User: What surface of the target does this binder cover? The target is a carrier domain-containing protein from Caenispirillum salinarum, and the binder is a 72-residue minibinder.

Target sequence: MTTTAATDLRAAVIDELRALTPETDPADIPEDADIREALDFDSMDVLNFVTGLSKRLNVDIPERDVPEVLTIAGAVAYLTEASG

Starting binder: SPELEERLRKLSDRELDRRFWRLIDRLRDLDRRARAADGAERERIEREISEVMRQIYAIADERRERRRAAAQ

Reply: It covers a mostly helical patch where the target's hydrophobic M44, V46, L47, V66 and P67 lie among its charged R36, D42, E63 and R64. The binder meets it with its second and third helices. All structures and outcomes here are computed, not measured.

User: Assume F20K and D31N are introduced. Is binding predicted to drop?

Reply: Yes, it is predicted to drop sharply. On the binder's second helix, F20 rests against target S43 and L47, and D31 forms a salt bridge with target R64. The mutant has no reliably modelled position on the target. Putting a charge beside leucine may be costly, but this pair alone cannot separate the two effects.

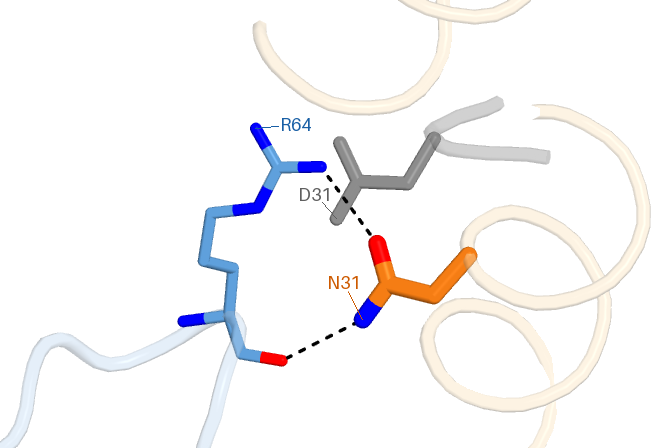
D31N is shown near target R64, with the old side chain in gray, the new one in orange and the target in blue. Only one of the repeated predictions is pictured each time, with dashes for its possible hydrogen bonds; some don't hold up in repeat predictions, and the text doesn't count them.

User: What happens to affinity with W21L and L27W?

Reply: Predicted affinity falls steeply. Both sit on the second helix, where W21 spreads across target R36, S43, V46, V66 and L70, and L27 touches target R64. No dependable complex emerges, so the cause could be lost coverage at 21, added bulk at 27, or both.

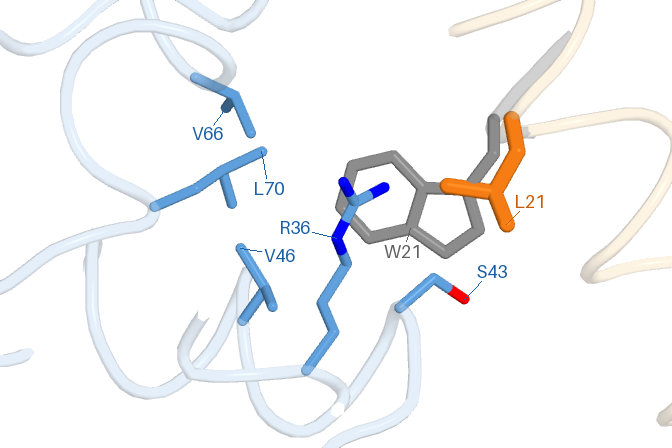
W21L is laid onto the earlier design's pose, among target R36, S43, V46, V66 and L70.

User: If L27W is the only difference from the starting design, does binding remain the same?

Reply: No, it is predicted to decrease greatly, again without a trustworthy placement. Tryptophan probably needs more room than leucine occupies beside target R64. Since L27W is damaging by itself, the previous mutant says little about W21L.

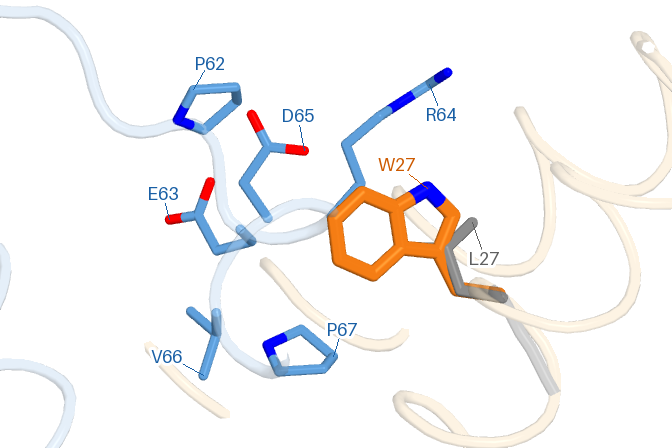
L27W is overlaid on the earlier design's pose, beside target P62, E63, R64, D65, V66 and P67.

User: Say D17S and R63D go in. What happens to binding?

Reply: Modelled binding decreases greatly. D17 on the second helix hydrogen-bonds to target S43, including its backbone. R63 on the third also bonds to that serine, touches target M44 and forms a salt bridge with target D42. The mutant's placement is uncertain, but serine may not reach as far as D17 does, and an aspartate at 63 could repel target D42.

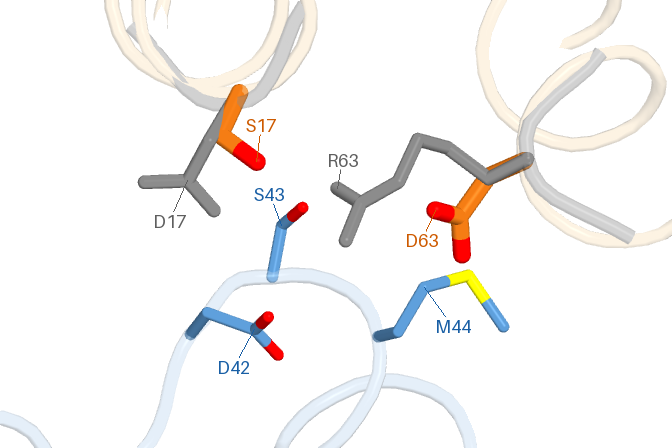
R63D and D17S are laid onto the earlier design's pose, with target D42, S43 and M44.

User: Assume the binder takes R64K. Is binding predicted to drop?

Reply: Yes, it is predicted to drop. Binder R64, on the third helix, only grazes target M44, and lysine keeps its charge, yet the mutant cannot be placed with confidence. The contacts do not explain this loss.

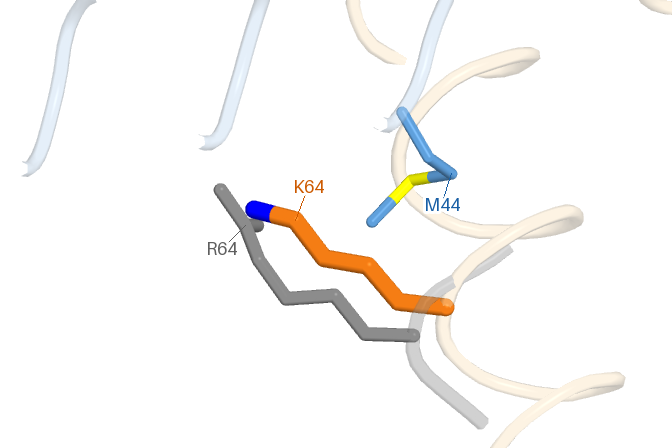
The binder's R64K substitution is shown with target M44.

User: What happens to affinity when D31N is introduced alone?

Reply: Predicted affinity rises greatly, and this mutant becomes the current lead. The salt bridge to target R64 gives way to hydrogen bonds with that arginine, including its backbone. Asparagine can both donate and accept hydrogen bonds, which may suit this spot better than a charge.

Elsewhere, binder E46 gains a salt bridge to target R64, binder I49 settles against the same arginine, and binder M53 meets target E63. Binder W21 loses target L70, and binder I56 loses target E63. The result also points to F20K as the likely problem in the first mutant.

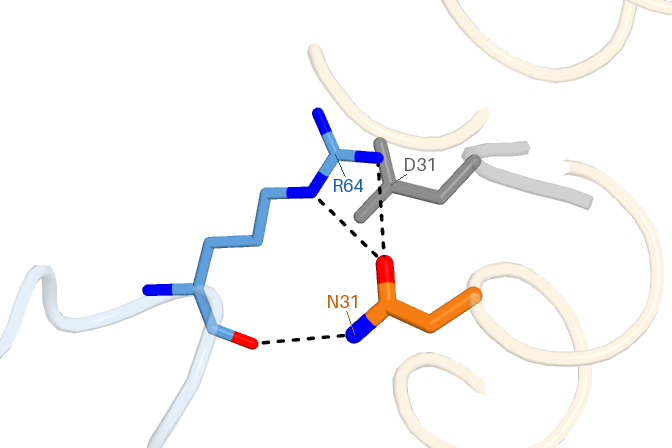
D31N is shown beside target R64.

User: If D17R is the only difference from the current lead, does binding remain the same?

Reply: No, a large decrease is predicted. Binder D17 lies close to the like-charged target D42, so arginine might seem a natural partner, but it yields no reliable complex. The short aspartate's hydrogen bonds to target S43 plausibly matter more than relief from repulsion.

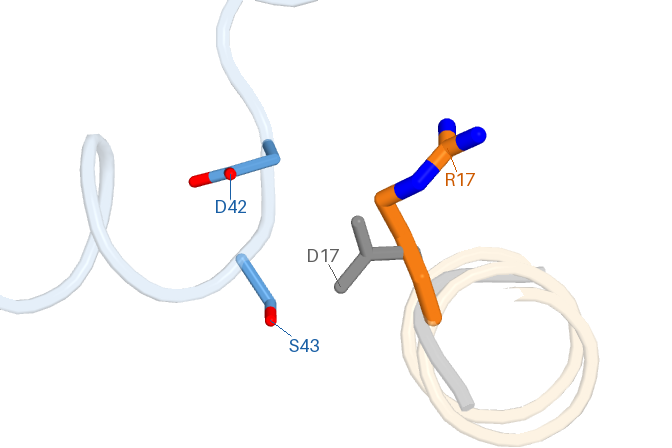
D17R is shown with target D42 and S43.

User: Suppose D25E is introduced. What happens to binding?

Reply: Computed binding decreases sharply. D25 on the second helix forms a salt bridge with target R36, and so does the glutamate. The contacts leave the loss unexplained, though the extra methylene might make the pairing less comfortable.

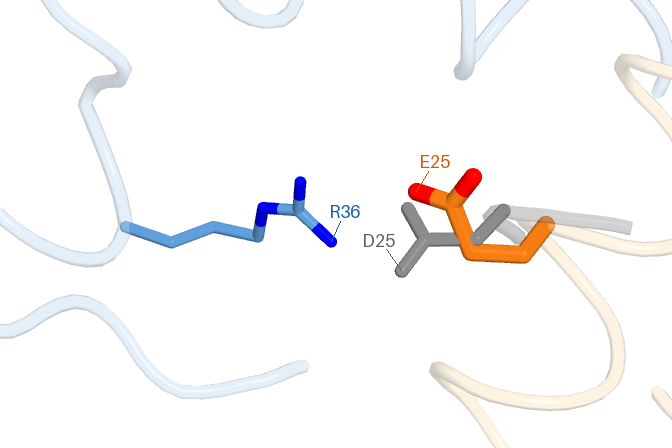
D25E is shown beside target R36.

User: Assume Y57R is introduced. Is binding predicted to drop?

Reply: No, it is predicted to rise, and Y57R joins D31N in the current lead. The tyrosine on the third helix leans against target E63. Arginine keeps that contact and adds a salt bridge, which probably accounts for the gain, even though binder D17 loses its hydrogen bond to the backbone of target S43.

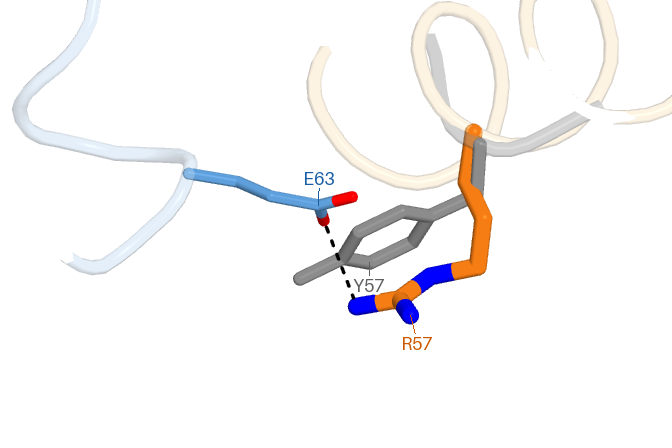
Y57R is shown with target E63.

User: What happens to affinity when L27W and R64F enter the binder?

Reply: Predicted affinity falls a long way, with no dependable binding arrangement. In the current lead, binder L27 fits against target R64 and P67, and binder R64 lies on target M44. L27W is the likely culprit given its earlier result, and the effect of R64F itself remains unknown.

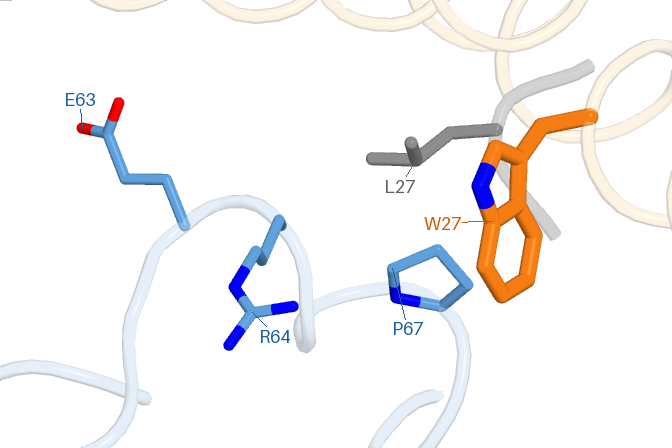
L27W is shown among target E63, R64 and P67.

User: If W21N and M53L are the only differences from the current lead, does binding remain the same?

Reply: No, it is predicted to increase, and both are carried forward. Binder W21 covers target R36, D42, S43 and V46, whereas asparagine hydrogen-bonds to R36, with a backbone bond included. Leucine at 53 keeps methionine's contacts with target E63 and R64. Binder F20 now reaches target V46, while binder D17 regains its contact with target D42 and its bond to the S43 backbone. A small polar group may suit the edge by R36 better than a large ring, but neither substitution can be credited separately.

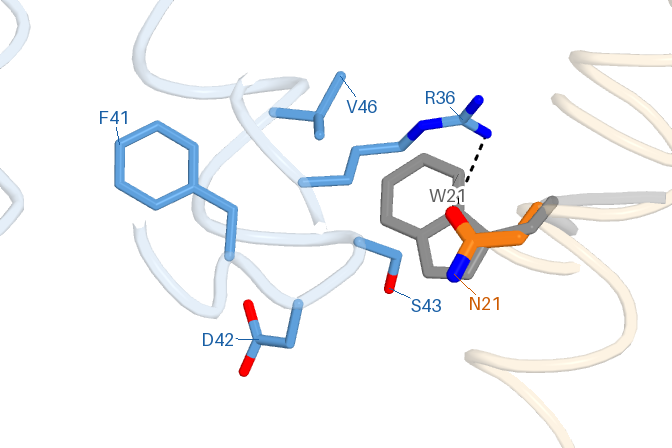
W21N is shown with target R36, F41, D42, S43 and V46.

User: Say F20L and R28L go in. What happens to binding?

Reply: It is expected to decrease greatly. Leucine at 20 keeps target S43 but loses V46 and L47. At 28, also on the second helix, leucine still touches target P67 but gives up arginine's hydrogen bond to its backbone. Binder I24 loses target V66, while binder D17 gains packing against target S43. The losses apparently outweigh removing a positive charge near target R36.

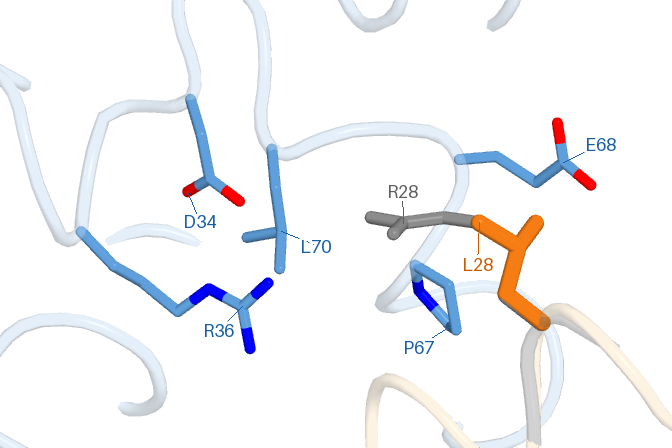
R28L is shown among target D34, R36, P67, E68 and L70.

User: Assume L53K and A60E are introduced. Is binding predicted to drop?

Reply: Yes, a drop is predicted. On the third helix, L53 sits against target E63 and R64, which lysine hardly reaches. Glutamate at 60 makes fuller contact with target L47 than alanine does, but brings a negative charge near target E63. Binder D17 also loses its packing with target D42, and binder N21 its backbone hydrogen bond with target R36. Looser packing and repulsion could both contribute.

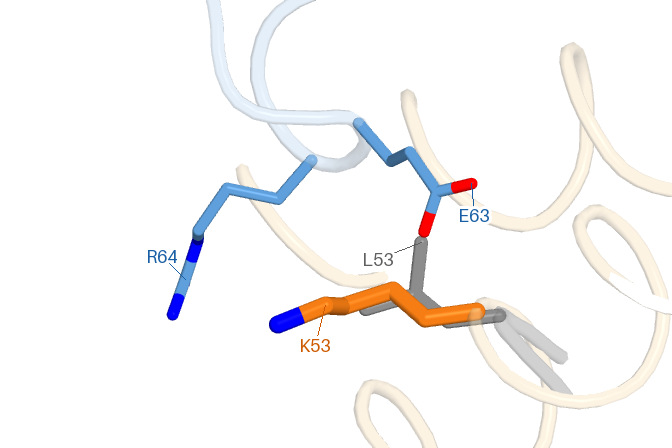
L53K is shown with target E63 and R64.

User: What happens to affinity with R35N?

Reply: Predicted affinity holds about steady, and the current lead keeps R35. This second-helix arginine forms a salt bridge with target E68, while asparagine makes no lasting contact. The bridge seems to add little, as is common for charge pairs exposed to water.

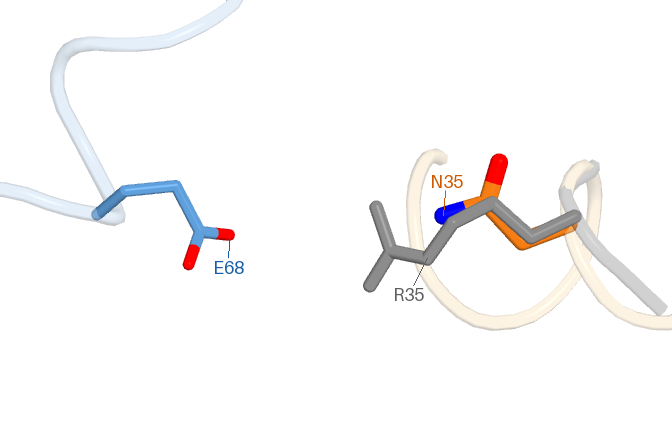
R35N is shown with target E68.

User: If D17E and I24W are the only differences, does binding remain the same?

Reply: No, modelled binding decreases sharply. Glutamate at 17 preserves the hydrogen bonds to target S43, and tryptophan at 24, on the second helix, touches target V66 and P67 as isoleucine does. Binder F20, however, loses target V46. Larger side chains may nudge the helix outward, but the contacts hardly account for so large a drop.

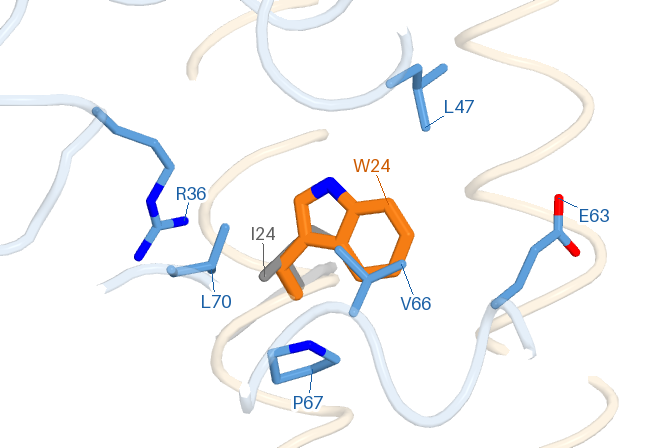
I24W is shown among target R36, L47, E63, V66, P67 and L70.

User: Suppose F20L and L53H are introduced. What happens to binding?

Reply: Predicted binding decreases greatly. Leucine at 20 again loses target V46 and L47. Histidine at 53 touches and hydrogen-bonds to target E63 but leaves target R64. Binder N21 loses its backbone hydrogen bond with target R36, and binder I24 loses target P67. F20L is a recurring suspect, though it never appears alone.

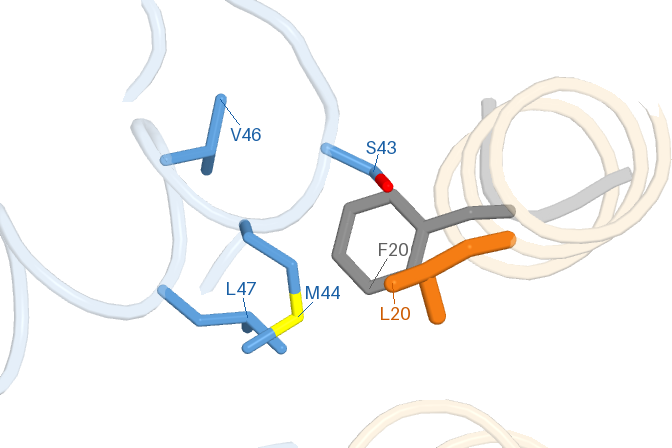
F20L is shown with target S43, M44, V46 and L47.

User: Which design comes out best overall?

Reply: The one carrying W21N, D31N, M53L and Y57R. It is predicted to bind far better than the start, with a confidently modelled interface.

Its sequence: SPELEERLRKLSDRELDRRFNRLIDRLRDLNRRARAADGAERERIEREISEVLRQIRAIADERRERRRAAAQ

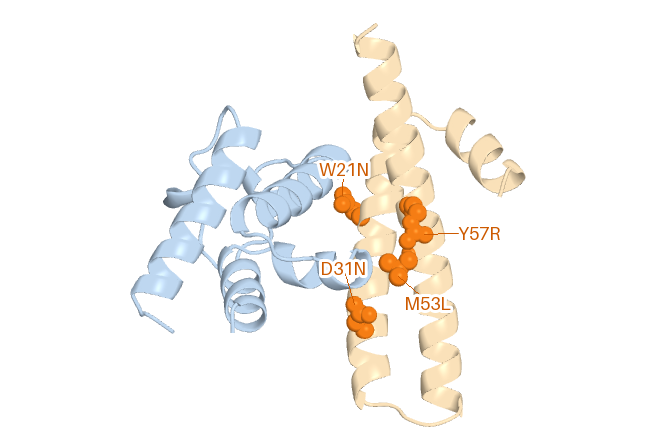
The whole final complex shows the target in pale blue and the binder in pale orange, with side chains that differ from the start as orange spheres.

User: What does this target want from a binder?

Reply: The predictions favor a hydrophobic center bordered by well-fitted polar groups. The clearest preferences are a neutral amide at binder position 31 for target R64, arginine at 57 for target E63, and aspartates at 17 and 25 for target S43 and R36. In the center, binder F20 covers target V46 and L47, while the medium-sized I24 and L27 meet target P67.

With less certainty, because they change only in pairs, the predictions favor that aromatic ring at 20, isoleucine at 24, asparagine at 21 for target R36, leucine at 53 against target E63 and R64, and arginines at 28 and 63 for target P67 and D42. The salt bridge from binder R35 looks dispensable.

They disfavor tryptophan at binder position 27, arginine at 17 and probably a smaller or charged residue at 20. Even the conservative D25E and R64K weaken predicted binding, so a side chain's length and shape appear to matter along with its charge.